# Side-chain replacements in a minibinder against a FeoA-like protein

The target was the ferrous iron transporter FeoA-like domain-containing protein from Paenibacillus.

Target sequence: MHPCRCCLLGLKPGTPCAITQIGNMDPILKRRLADLGIREGSRVVVKRYCLWGGPVTLEYAGQLLGIRQKEAAHIEVAVS

Starting binder sequence: SDKKEERRDLLLFLKEIASDAIKNKEKKPRIDYFIDKYGKKHVFWRGTLFPKDGKVIIKVKNKGKKETFAYSL

Every structure described here, and every gain, loss or neutral effect, was computed rather than measured.

## E5R and R30P

In the starting binder, E5 in the first helix grazed target R68, and R30 in the first strand hydrogen-bonded to the backbone of target G62. The double replacement was disfavored by the calculation, leaving the start as the incumbent. No reliable pose emerged. Proline may have distorted the strand, or arginine may have repelled R68.

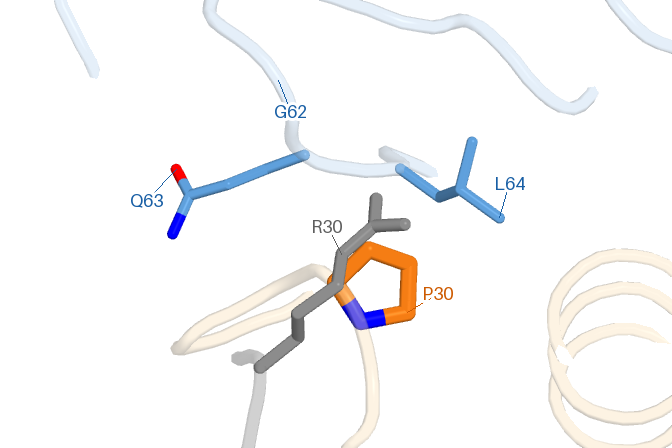
R30P laid onto the earlier pose, with the old side chain gray, the new one orange, and target G62, Q63 and L64 blue. Here and below, any dashes link polar atoms that lie close in one sampled model; some don't hold up in repeat predictions, and the text doesn't count them.

## D32V

Binder D32, in the first strand, lay against target L64 and hydrogen-bonded to its backbone. Valine was predicted to improve binding and was carried forward. It kept the contact without that hydrogen bond, probably suiting both the strand and its nonpolar neighbor better than aspartate. Binder D20 and R30 gained salt bridges to target R48 and E59, respectively, while the first helix lost contacts with L64.

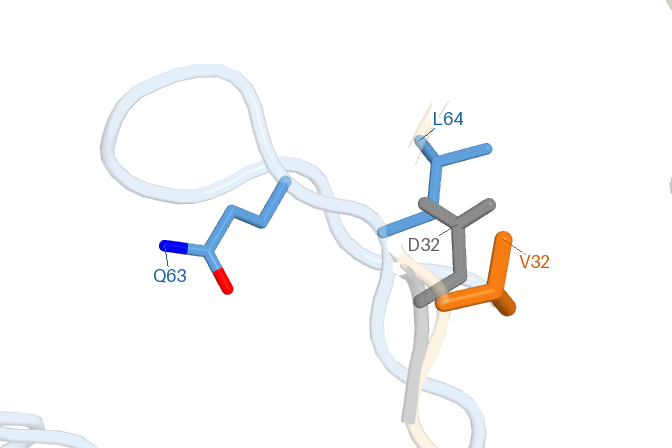
D32V beside target Q63 and L64.

## R30K

Binder R30 now touched target E59, G62 and L64. Lysine was predicted to be harmless but was not adopted. It lost the hydrogen bond to G62 while preserving the salt bridge and the L64 contact, suggesting that a long, positive side chain sufficed.

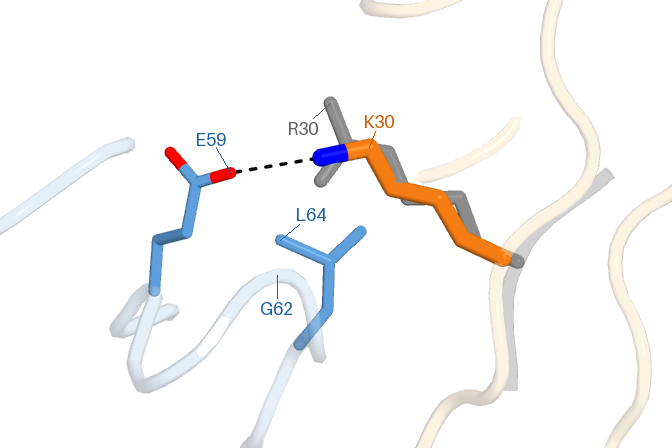
R30K with target E59, G62 and L64.

## V32Y and F34H

Along the binder's first strand, V32 rested on target L64, and F34 on target P55 and G66. This variant was far inferior by the score and was discarded. It could not be placed reliably. Tyrosine may have been too bulky, or histidine too polar, but neither was examined alone.

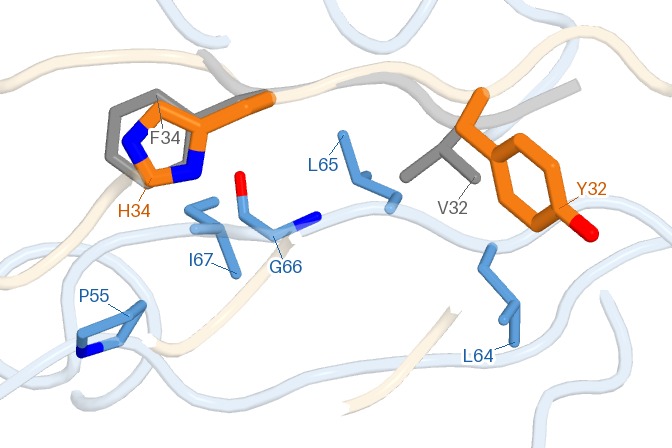
V32Y and F34H with target P55, L64 and G66.

## D9R

Binder D9, in the first helix, only brushed target P55. Arginine was favored by the calculation and entered the incumbent. Its longer side chain hydrogen-bonded to the backbone of target G53, which perhaps outweighed the nearby positive charge of target R68.

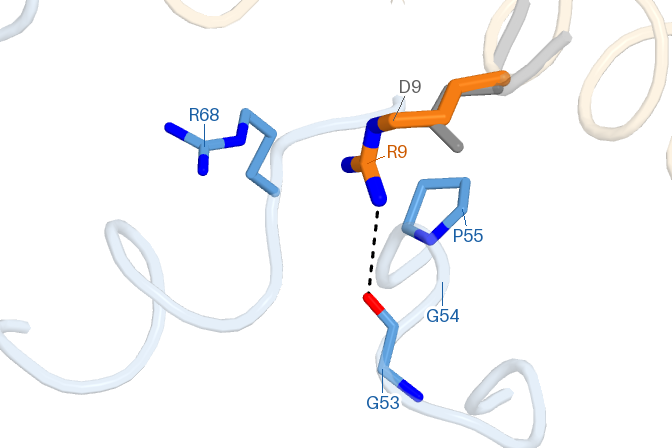
D9R near target G53, P55 and R68.

## I17V, I31K and K52E

Binder I17, in the first helix, lightly touched target T57 and L64. In the binder's strands, I31 paired backbones with L64, while K52 had no persistent contact. The combination was predicted to impair binding and was dropped. The pairing survived, V17 still grazed L64, and E52 stayed free, so the contacts offered little explanation.

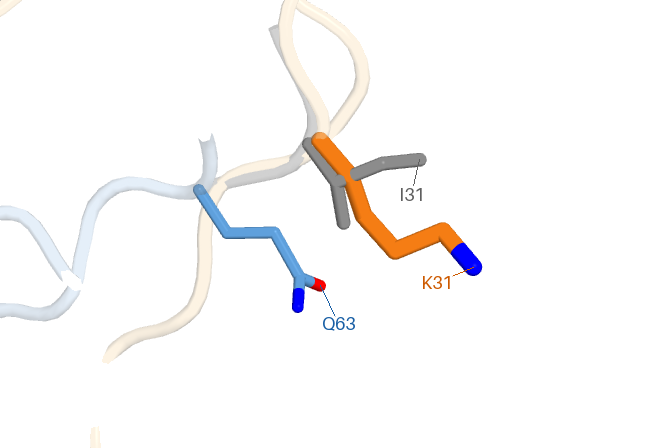
I31K beside target Q63.

## D36Y

Binder D36, in the first strand, made marginal contact with target R68. Tyrosine was equivalent by the score, and the incumbent stood. The ring lay against R68 and binder K37 gained a salt bridge to target D26, but lost contacts with target R32 may have offset these additions.

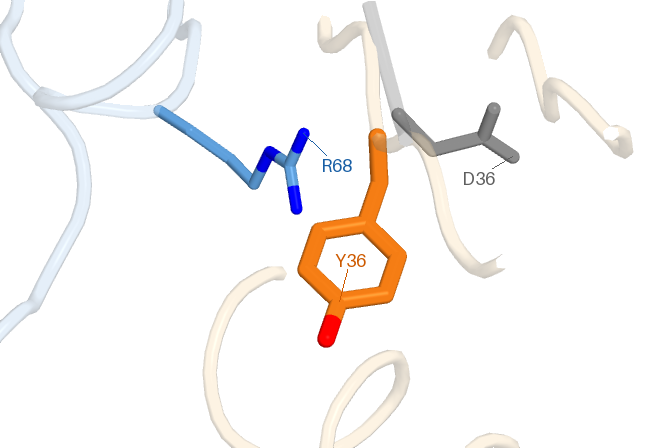
D36Y beside target R68.

## F13T

From the binder's first helix, F13 pressed against target P55 and G66. Threonine was predicted to be very harmful and was rejected. No dependable pose was found, plausibly because a small polar side chain could not cover the surface occupied by the ring.

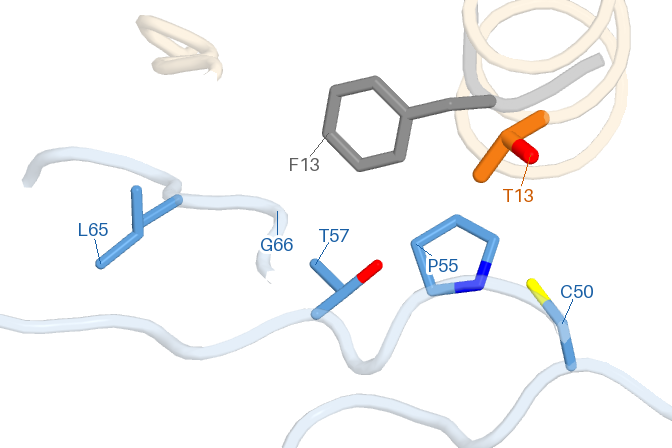
F13T laid onto the earlier pose, near target P55, T57, L65 and G66.

## K37I

Binder K37, late in the first strand, lay against target R68. Isoleucine was strongly disfavored by the calculation, so lysine stayed. The R68 contact persisted, leaving the penalty unexplained, although a branched, nonpolar side chain may have suited these charged surroundings poorly.

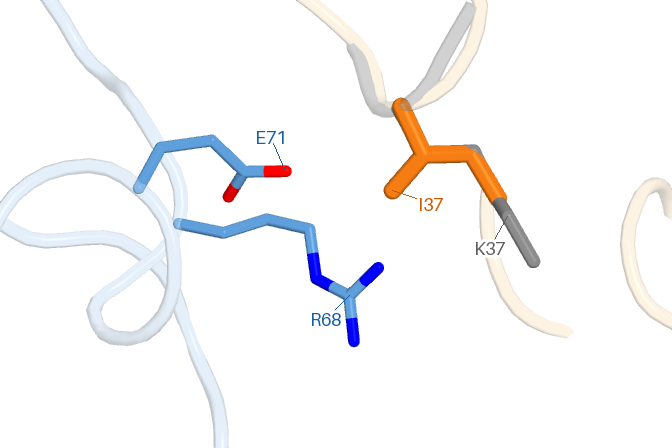
K37I with target R68 and E71.

## H42S

Binder H42, in the second strand, had no lasting contact with the target. The serine variant was superior by the score and became the incumbent. S42 hydrogen-bonded to target R32, and binder D36 gained a salt bridge to target R68. The smaller side chain may have allowed a better fit.

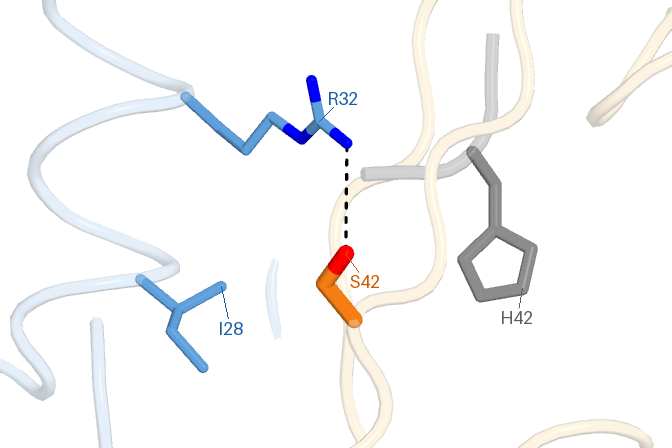
H42S near target I28 and R32, with the old binder laid onto the new pose.

## E16Q, I17R and I31V

Binder helix residues E16 and I17 touched target R48 and L64, respectively, while strand residue I31 lay against target Q63. Together the replacements were predicted to impair binding severely and were not kept. R17 hydrogen-bonded to target T57 but brought positive charge near R48. Repulsion was a plausible cause, though the other replacements could have contributed.

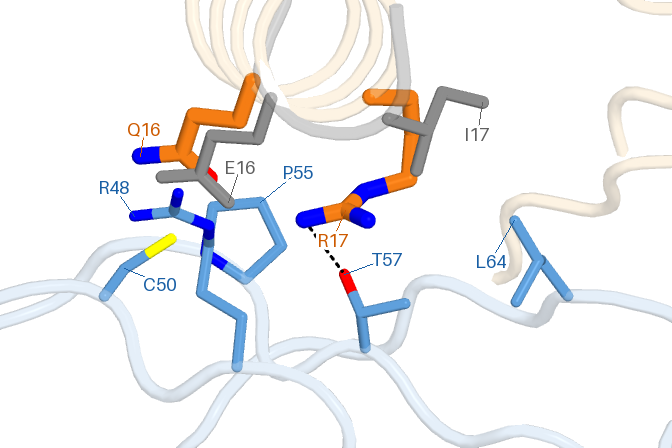
E16Q and I17R with target R48, T57 and L64.

## R9D

Binder R9 now lay against target P55 and the similarly charged R68. Restoring aspartate was neutral in the calculation, and arginine remained. D9 touched the same residues, while binder S42 lost its bond to target R32. Any relief of repulsion may have been balanced by such shifts.

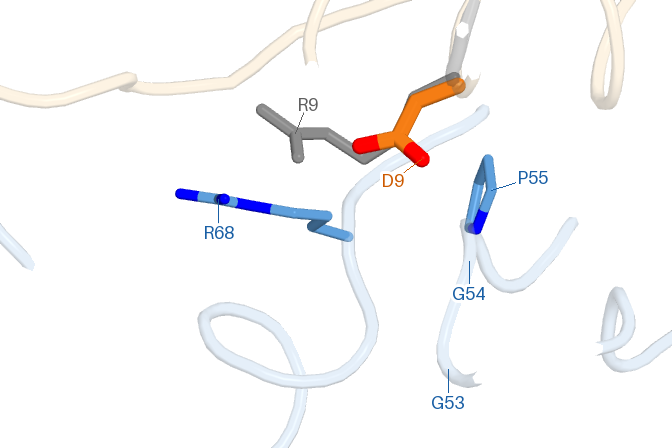
R9D near target G54, P55 and R68.

## R9N and K40E

Binder R9 contacted target P55 and R68, and binder loop residue K40 skimmed target I28. The pair was predicted to be harmless, without displacing the incumbent. N9 preserved the helix contacts and E40 had no steady partner, suggesting that neither positive charge was essential.

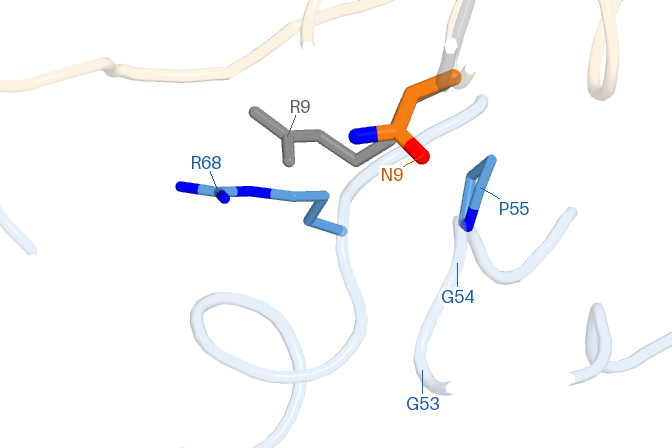
R9N near target P55 and R68.

## E16N and I31K

Binder E16 touched target R48, while binder I31 met target Q63 and paired backbones with L64. These replacements were predicted to be helpful, and both were retained. Their contacts were unchanged, and binder R9 additionally reached target G54, which hardly explained the gain. I31K had also appeared in a disfavored variant, so its own contribution remained uncertain.

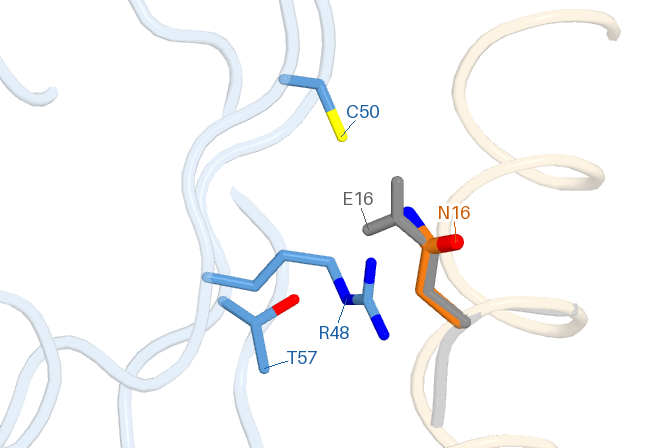
E16N with target R48, C50 and T57.

## D2P, R9D and D36G

Binder D2, at the start of the first helix, had no steady partner. Binder R9 touched target G54, P55 and R68, and binder D36 formed a salt bridge with R68. The variant was favored by the calculation and became the incumbent.

P2 remained free and G36 made only glancing contacts, while binder E5 and D9 both formed salt bridges with R68. Moving that residue's acidic partners from strand to helix may have helped. R9D alone had been neutral earlier, so it could not take sole credit.

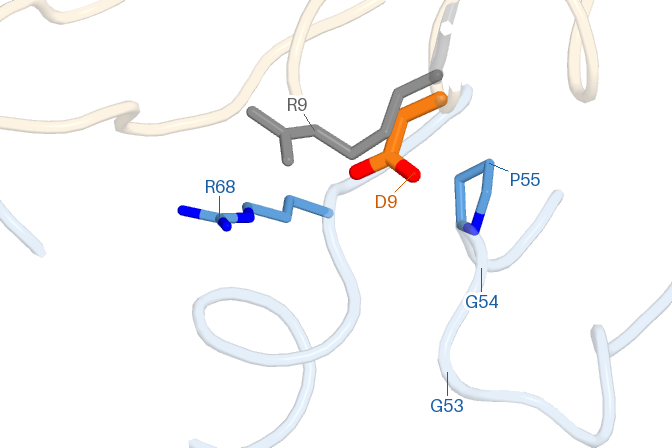
R9D with target G53, G54, P55 and R68.

## K31S

Binder K31 lay against target Q63 and shared a backbone hydrogen bond with target L64. Serine left predicted binding about the same and was not adopted. Both interactions survived, suggesting that backbone pairing mattered more here than side-chain length.

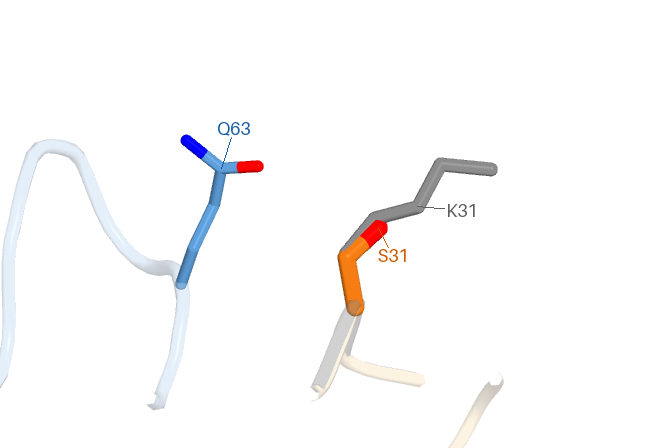
K31S beside target Q63.

## I17V and D20M

In the binder's first helix, I17 touched target L64 and D20 formed a salt bridge with target R48. The variant was level by the score, so the incumbent stayed. V17 still met L64, and M20 lay against target K47 and L64, perhaps compensating for the lost salt bridge.

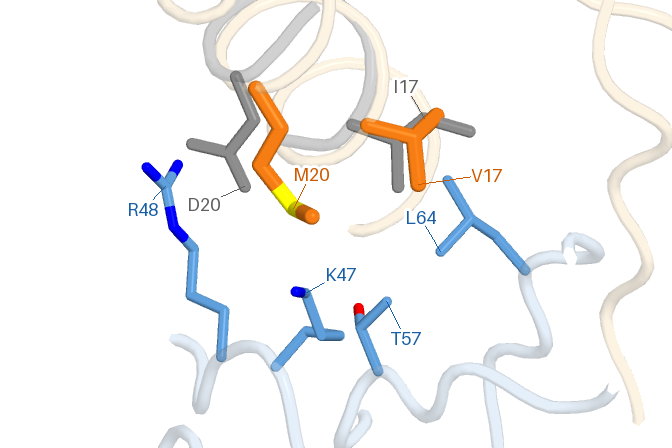
I17V and D20M with target K47, R48 and L64.

## P2E and K3E

Binder P2 and K3, at the tip of the first helix, made no sustained target contact. The replacements were predicted to be harmless but were not carried forward. Neither glutamate found a partner, consistent with positions outside the interface.

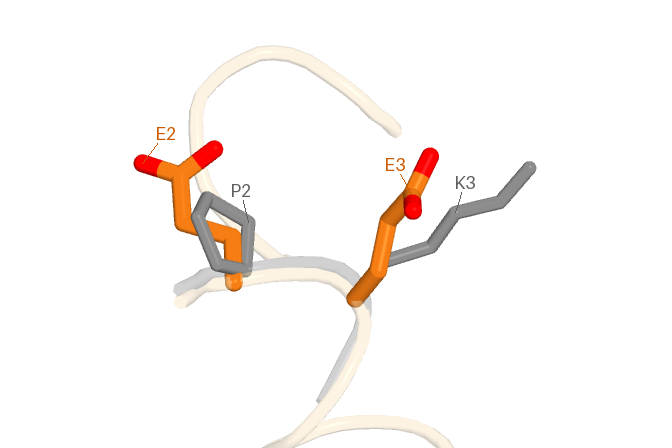
P2E and K3E, with no target residue close enough to be drawn.

## K37N

Binder K37 now formed a salt bridge with target D26 and backbone hydrogen bonds to target R68 and E71. The calculation was indifferent to asparagine, and lysine was retained. N37 hydrogen-bonded to D26 and kept the backbone bond to R68. Alongside the earlier isoleucine result, this suggested a need for polarity rather than charge.

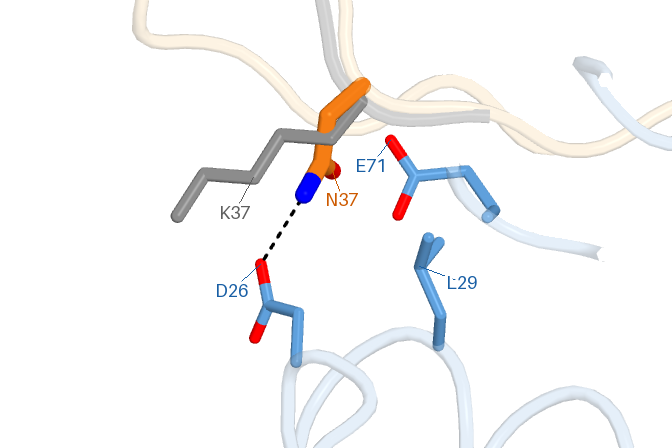
K37N with target D26, L29 and E71.

## The final design and the target's preferences

The best design carried D2P, E16N, I31K, D32V, D36G and H42S, with position 9 back at aspartate. It was far superior to the start by the score, and its interface was predicted with confidence.

Final binder sequence: SPKKEERRDLLLFLKNIASDAIKNKEKKPRKVYFIGKYGKKSVFWRGTLFPKDGKVIIKVKNKGKKETFAYSL

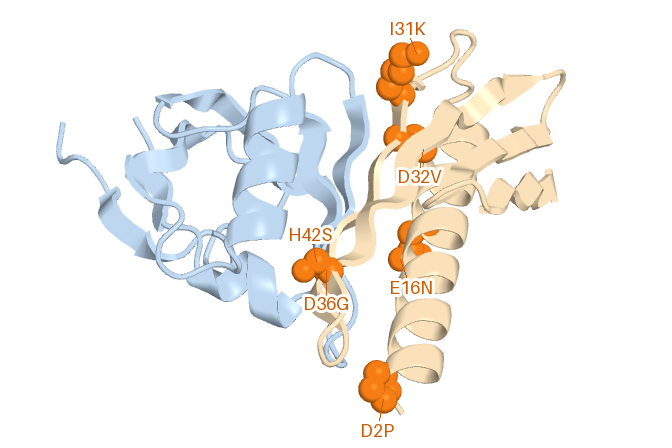
The final complex, with the target pale blue, the binder pale orange, and side chains that differ from the start as orange spheres.

The predictions favored a binder strand whose residues 31, 33 and 35 paired backbones with target L64, G66 and R68. Around this pairing lay the binder's nonpolar and aromatic side chains: V32 on target L64, Y33 on L36, F34 on P55 and G66, and I35 among L29, L33, L65 and I67. From the binder's helix, the F13 ring covered target T57, L65 and G66.

At the margins, the favored binder offered acidic E5 and D9 to target R68, although position 9 accepted other polar residues. It placed arginine or lysine at 30 against target E59, and a polar residue at 37 and a small serine at 42 near target D26. Binder positions 2, 3 and 31 tolerated change.

The calculations argued against a small polar residue at binder position 13, isoleucine at 37 and aspartate at 32. Less certainly, because they came only in combinations, they also argued against proline at 30, arginine at 5 or 17, tyrosine at 32 and histidine at 34.